Engineer: The target is the lipopolysaccharide transport protein LptA: MKVASLLAVILLGANATGHAQNPDTSDILIRAERATLNQHAGTGLYEGNAELLQGIRQLRADSIRIELKDGAPQRIEATGGVMLKEEGIVEARGNRLVYDVASQRISVYEQAYVNHQGRVFEGAELEYDLQSKQVDARGGGEDGRVRLVIPAEELE

The starting design is a 93-residue minibinder: SRRIRAEAAIALAFLPIFFFLDLIFQAHLLILEAYLLRRASRSGGDPAARREARRKVRRIRRSFRRLMRRQDREYRRFLRRARREARRARRRQ

Structure prediction before any mutation:
Amino acid sequence: MKVASLLAVILLGANATGHAQNPDTSDILIRAERATLNQHAGTGLYEGNAELLQGIRQLRADSIRIELKDGAPQRIEATGGVMLKEEGIVEARGNRLVYDVASQRISVYEQAYVNHQGRVFEGAELEYDLQSKQVDARGGGEDGRVRLVIPAEELE
Amino acid sequence: SRRIRAEAAIALAFLPIFFFLDLIFQAHLLILEAYLLRRASRSGGDPAARREARRKVRRIRRSFRRLMRRQDREYRRFLRRARREARRARRRQ
Repeated sequence: MKVASLLAVILLGANATGHAQNPDTSDILIRAERATLNQHAGTGLYEGNAELLQGIRQLRADSIRIELKDGAPQRIEATGGVMLKEEGIVEARGNRLVYDVASQRISVYEQAYVNHQGRVFEGAELEYDLQSKQVDARGGGEDGRVRLVIPAEELE
Repeated sequence: SRRIRAEAAIALAFLPIFFFLDLIFQAHLLILEAYLLRRASRSGGDPAARREARRKVRRIRRSFRRLMRRQDREYRRFLRRARREARRARRRQ
């Protein structure tokens, strides 16, 4: 395993243009102060103002860990000032975001916030189960509350 | 029907997040395979090993582009379904 401090711009998708106007063919841009790739385990660890950008999509955090098992996707964990955004579509924030492939769950922890075109979901944590299509939301502490805002034009 | 609309709104929020996270996995796979190709180029120049590595990288790049296009299509299809459900719920009221 190598640990290195770097600010790196990595362009992937060698047969695609670097232009972001067509998101399905845009290159992936990855930035971090340190990047560690463990080829044996398949783990990628990006630390220090980590950013993953593709077209209108971005994920930013203090640290982003990407895990594989036997070459297959296993888990993504973003920690520290997490912001995930698809411009004009969705924004998610919290102190930790976890996507677990085995359980098919996306979780946002520690002051979780998701905003989809004015629909706001807030709580201490938000979990979405992709298979059951259920969201679990929890407020902070024992007497914590959750908050849901739906734009008035959607209430009739 | 308000409960049904809330479930659809929640799914609409999380599906774009899910699609992007899947894309990030594929980008990570591309980084690993590019690293493997670079290693194969350094391993004393075995032409067979290099050809195999190049073929694998090309397959993964094609798969990545197909995934990106498929996710865009599935997301648009999902939005159309969600809009139809919202319209039906409005009419029942």

Where does it sit?

Analyst: Its first helix lies along LptA's strands, against hydrophobic target residues including I66, I76, L84 and I106. Every structure and binding effect here is computed, not measured.

Engineer: Mutations are always in the binder, and the residues they touch are the target's. Take L12E+D22N. L12's backbone hydrogen-bonds to H116, and D22 bonds to Y99. Better, worse or tie?

Analyst: Predicted better, so it becomes the running best. The pose shifts, N22 keeps the Y99 bond, and E12 forms a salt bridge with R119. That charge pairing may help, though neither mutation is tested alone.

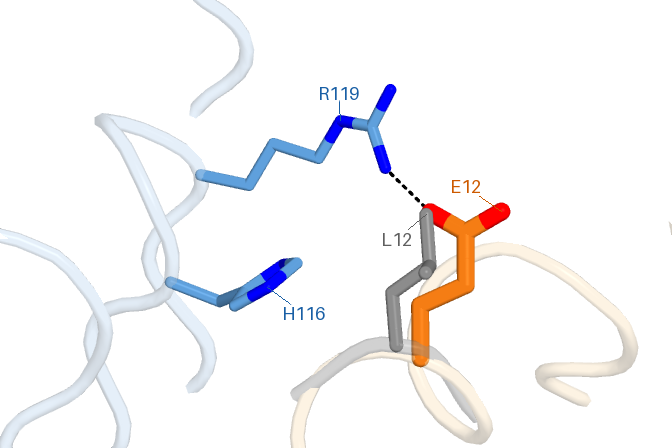
L12E beside target H116 and R119, with the old side chain gray, the new one orange and target residues blue. These views use one predicted model apiece and draw its polar contacts as dashes; only those that persist from model to model count as bonds in the text.

Engineer: A11 touches Y128, while F25 nestles among I66, P73, R75, I76, Y99 and V101. Is A11W+F25D worth it?

Analyst: Probably not; predicted binding falls sharply. The binder adopts a different pose, with W11 against I28 and D25 at H116 and R119. A carboxylate probably cannot settle in F25's greasy pocket, though the bulky tryptophan may contribute.

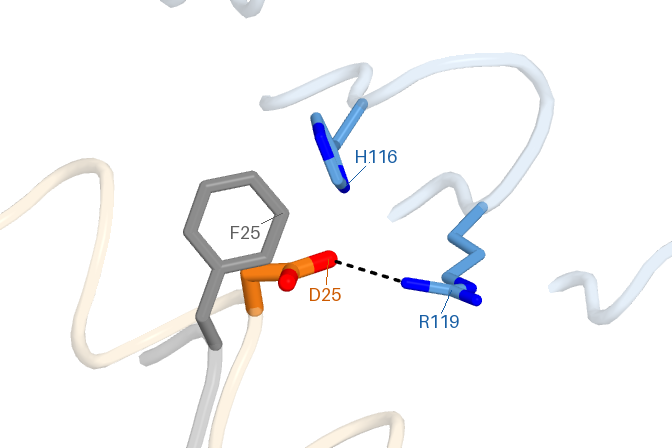
F25D near target H116 and R119, with the old binder laid onto the new pose.

Engineer: Will F25R+R39Y engage the target more strongly? F25 fills that pocket, and R39 hydrogen-bonds to Q39.

Analyst: No, less strongly, by prediction. R25 keeps several pocket contacts and bonds to P73's backbone, while Y39 touches Q39 without the bond. Arginine's long chain offers some packing, but burying its charge is probably costly.

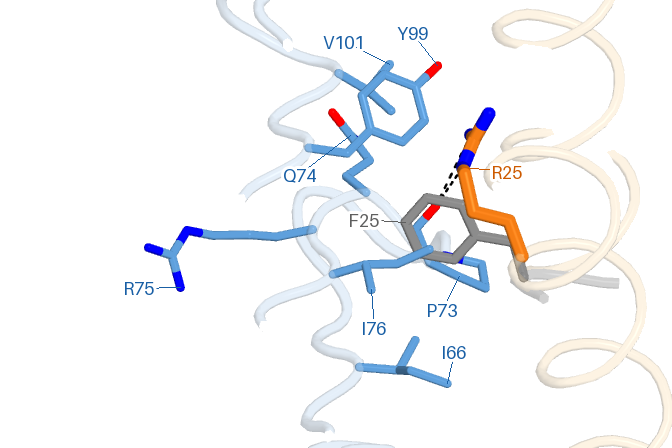
F25R among target I66, P73, I76, Y99 and V101.

Engineer: In R2L+L32A, the old R2 has no steady contact and L32 rests on L37. How does it rate?

Analyst: Predicted worse. L2 finds no partner, and A32 only grazes L68. Losing leucine's hydrophobic reach is a plausible cause.

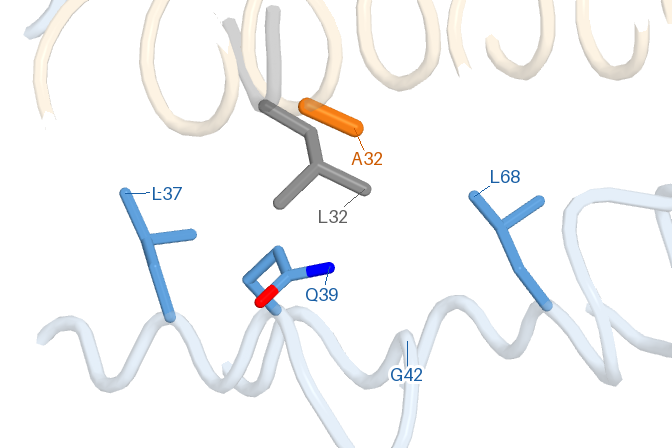
L32A near target L37, Q39, G42 and L68.

Engineer: Consider A9S+F20H+F25V+R39L. A9 brushes R119 and F121, F20 contacts L52, R57, Q58, L59 and L84, F25 occupies its pocket, and R39 bonds to Q39. Worthwhile?

Analyst: Probably not; binding is predicted to fall. S9 bonds to R119, but E12 loses its salt bridge and L39 cannot bond to Q39. H20 lets go of L52 and L59, and V25 reaches only P73 and I76. An underfilled pocket is one likely cost.

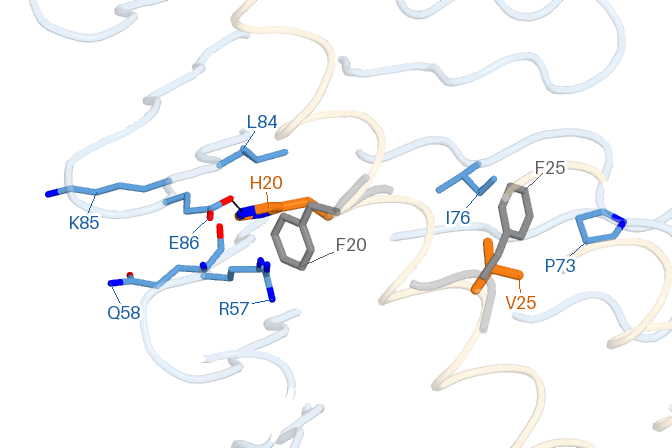
F20H+F25V with target R57, Q58, P73, I76 and L84.

Engineer: Does F20L+D72N tighten binding? F20 spans the patch from L52 to L84, and D72 has no steady partner.

Analyst: No, predicted binding is about the same, so the running best stays. L20 keeps R57, Q58 and L84, and N72 stays free. Leucine seems to cover enough of this patch.

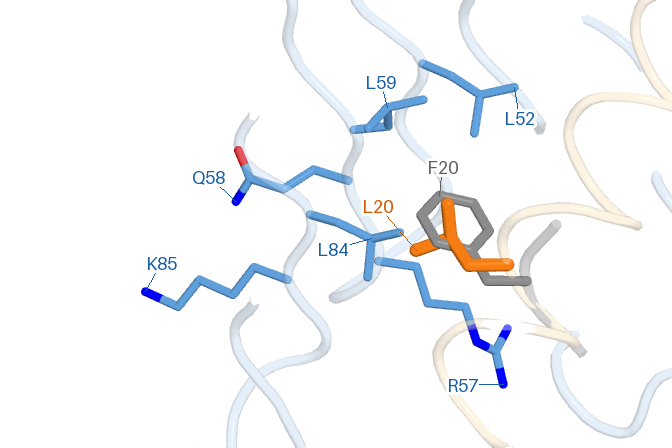
F20L near target L52, R57, Q58, L59 and L84.

Engineer: What is the verdict on R3V+P16T+N22I+H28M? R3 is free, P16 touches I89 and V90, and N22 bonds to Y99. H28 bonds to G42's backbone and touches I66 and L68.

Analyst: Worse, as modelled. V3 stays free, T16 keeps only V90, and I22 merely brushes Y99. M28 adds T43 and G44 but drops the G42 bond. Lost hydrogen bonds and proline's influence on helix shape could both matter.

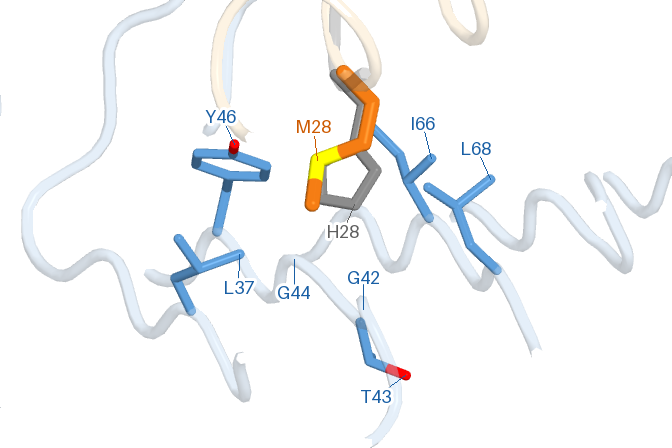
H28M among target G42, T43, G44, I66 and L68.

Engineer: A13 sits against H116, and P16 against I89 and V90. Is A13Q+P16I worth making?

Analyst: Probably not; a large loss is predicted. Q13 reaches V114, H116 and R119, bonding to R119's backbone, and I16 adds H116. Elsewhere N22 loses Y99 and L32 loses L37. These contacts hardly explain such a drop; perhaps larger side chains crowd this stretch.

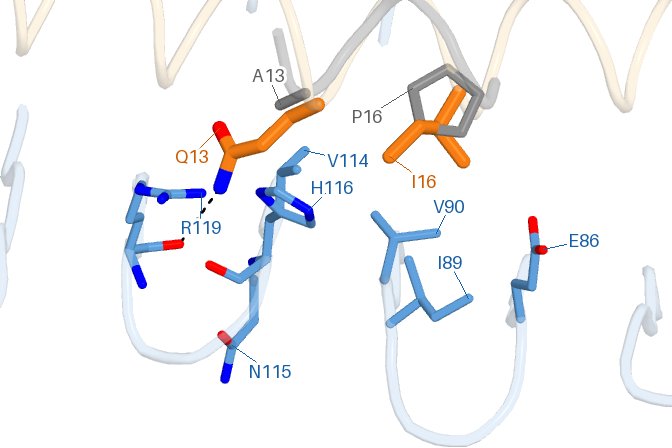
A13Q+P16I with target I89, V90, V114, H116 and R119.

Engineer: Will L29Y+M68T hold more firmly? L29 touches target L68, and binder M68 has no steady contact.

Analyst: No, it is expected to hold about as firmly, and isn't kept. Y29 adds P73 and a bond to G71's backbone, while T68 grazes G18 and H19. N22 loses its Y99 bond, possibly offsetting the gains.

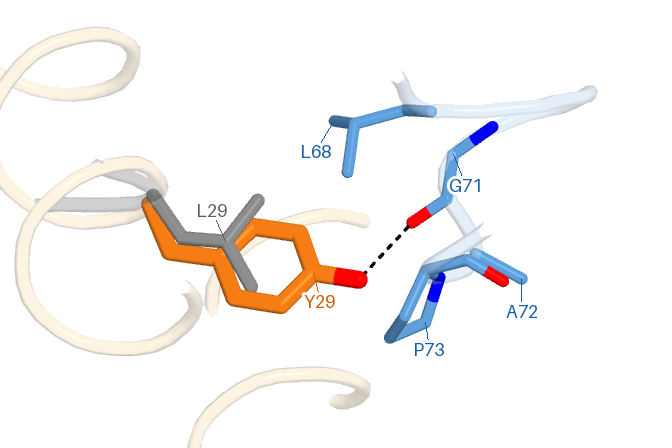
L29Y beside target L68, G71, A72 and P73.

Engineer: For F20L+L30Y, F20 starts on its usual patch and L30 against target I10. Better, worse or tie?

Analyst: Predicted better, and both mutations join the running best. L20 again holds R57, Q58 and L84, Y30 meets target L12, and binder I17 and F18 gain packing. Since F20L tied alongside D72N, L30Y is the likelier contributor, though its contacts don't show why.

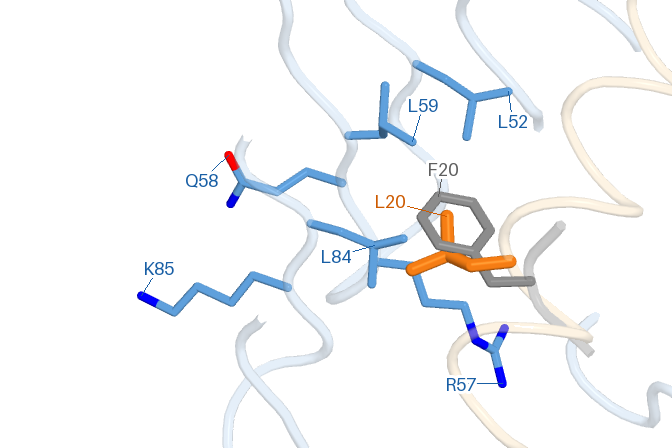
F20L with target R57, Q58, L84 and K85.

Engineer: Would F25E+Q71M pay off? F25 is in its pocket, and Q71 bonds to Y99 and Q104 and touches L130.

Analyst: Probably not; predicted binding drops steeply. No reliable pose emerges, so there are no new contacts to describe. Charge in the pocket is again the suspect, perhaps compounded by removing Q71's hydrogen bonds.

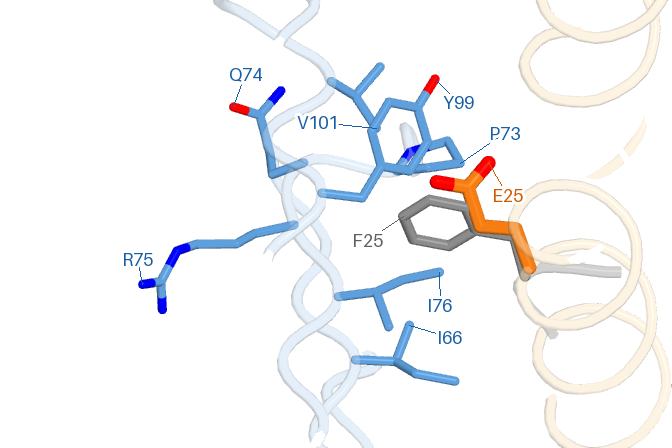
F25E with target I66, P73, I76, Y99 and V101.

Engineer: R5 only brushes E154, and Y75 only brushes Q21. Will R5H+Y75E engage more strongly?

Analyst: No, the prediction is weaker binding. Neither new residue makes a steady contact, and binder I17 and F18 lose their added packing. Removing positive charge near target E154 and E156 may hurt, but the evidence is thin.

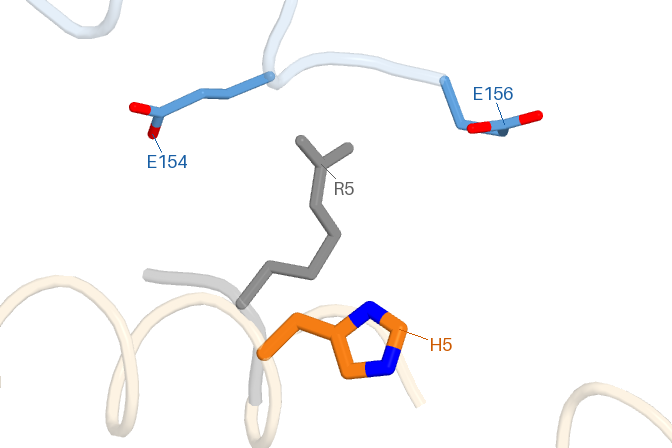
R5H near target E154 and E156.

Engineer: How does L23W+Y35Q+R39Q+D72E compare? L23 touches Q54, Y35 lies on L37 and Q39, R39 bonds to Q39, and D72 grazes Q21.

Analyst: Predicted worse. In a shifted pose, W23 covers L52, Q54, R57 and Q58 and bonds to Q54. Both glutamines keep their predecessors' partners, and E72 is free. Binder I17 and F18 lose packing, which may matter, but no single mutation can be blamed.

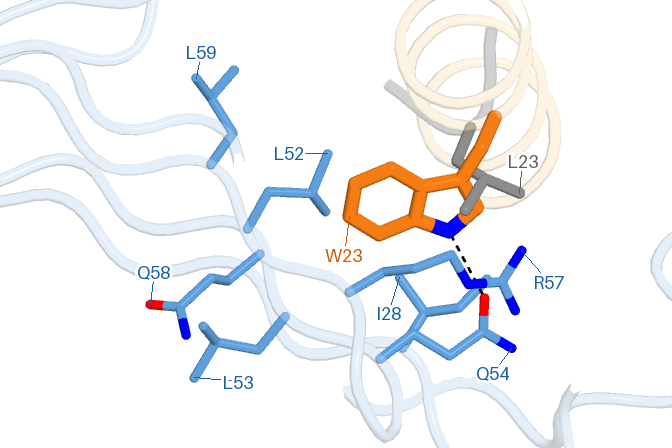
L23W among target L52, Q54, R57 and Q58.

Engineer: F18 contacts Y99, Q104, I106, Y128 and L130. H28 now bonds to Y46 and G42's backbone and touches I66. Is F18L+H28F worth it?

Analyst: Not for binding; no change is expected, and the running best stands. L18 keeps Y99, I106 and L130. F28 spreads over L37, G42, T43, G44, I66 and L68, so broader packing may compensate for lost hydrogen bonds.

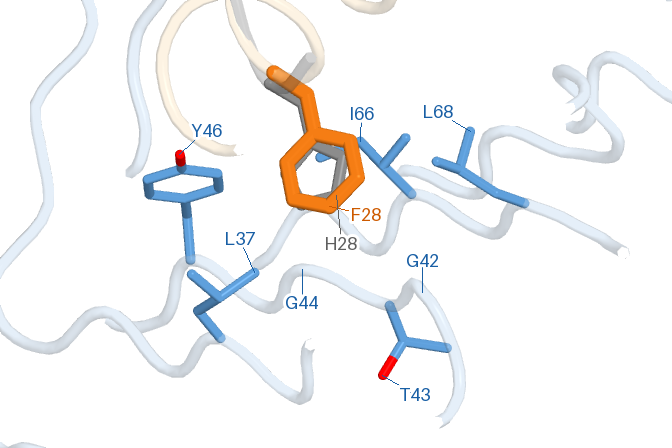
H28F among target L37, G42, Y46, I66 and L68.

Engineer: Does H28F+S63N+M68Q+R70E strengthen binding? H28 has those same partners, while S63 touches A72, M68 touches H19 and R70 touches Q104.

Analyst: No, computed binding weakens. F28 packs much as before and N63 bonds to G71's backbone, but Q68 disengages, E70 only grazes Q104, and E12 loses its salt bridge. H28F appeared in a tied mutant, so the second-helix mutations seem likelier causes.

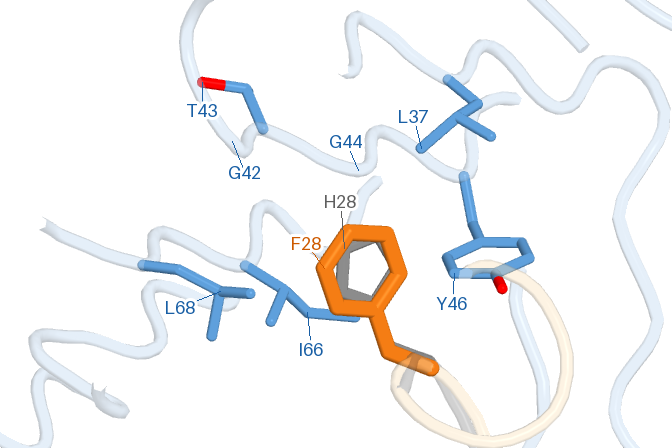
H28F with target L37, T43, G44, I66 and L68.

Engineer: Take L23W+L36W+L67F+F78M. L23 touches Q54, L36 brushes Q39, L67 rests on P73 and V101, and F78 is free. Better, worse or tie?

Analyst: Predicted better, making it the running best. The pose shifts, and W23 again covers L52, R57 and Q58 and bonds to Q54. W36 meets G42, F67 keeps P73 and V101, and M78 reaches Y128, L130 and K133. Wider packing across both helices probably helps. L23W also appeared in a losing mutant, so the credit belongs to the combination.

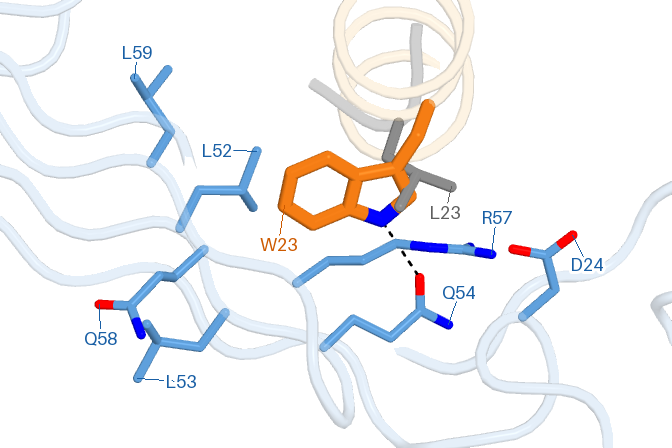
L23W beside target L52, Q54, R57 and Q58.

Engineer: Which design is best overall?

Analyst: That one, carrying L12E+F20L+D22N+L23W+L30Y+L36W+L67F+F78M. It is predicted to bind far better than the start, with a confidently modelled interface.

Its sequence is: SRRIRAEAAIAEAFLPIFFLLNWIFQAHLYILEAYWLRRASRSGGDPAARREARRKVRRIRRSFRRFMRRQDREYRRMLRRARREARRARRRQ

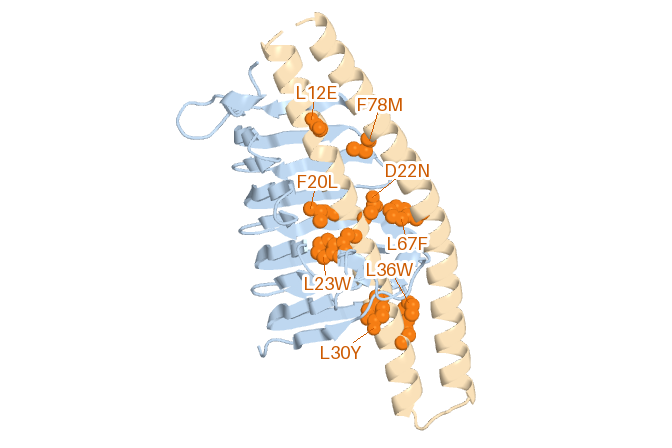
The final complex, with the target pale blue, the binder pale orange and side chains that differ from the start as orange spheres.

Engineer: What does this target want from a binder?

Analyst: The predictions favor a hydrophobic helix face, built from binder F14, I17, F18, L21, I24 and F25, with F25's ring in the pocket around target P73, I76 and Y99. Leucine suffices at binder position 20, and position 28 appears to accept histidine or phenylalanine.

Around that core, they favor a combination including binder E12 paired with target R119, aromatics at 23, 30 and 36, and second-helix packing from F67 and M78. They disfavor mutants that put a charge or a small side chain at 25, enlarge 13 and 16 together, or trim L32 to alanine. Because mutations come in groups, each preference for a single position remains an inference.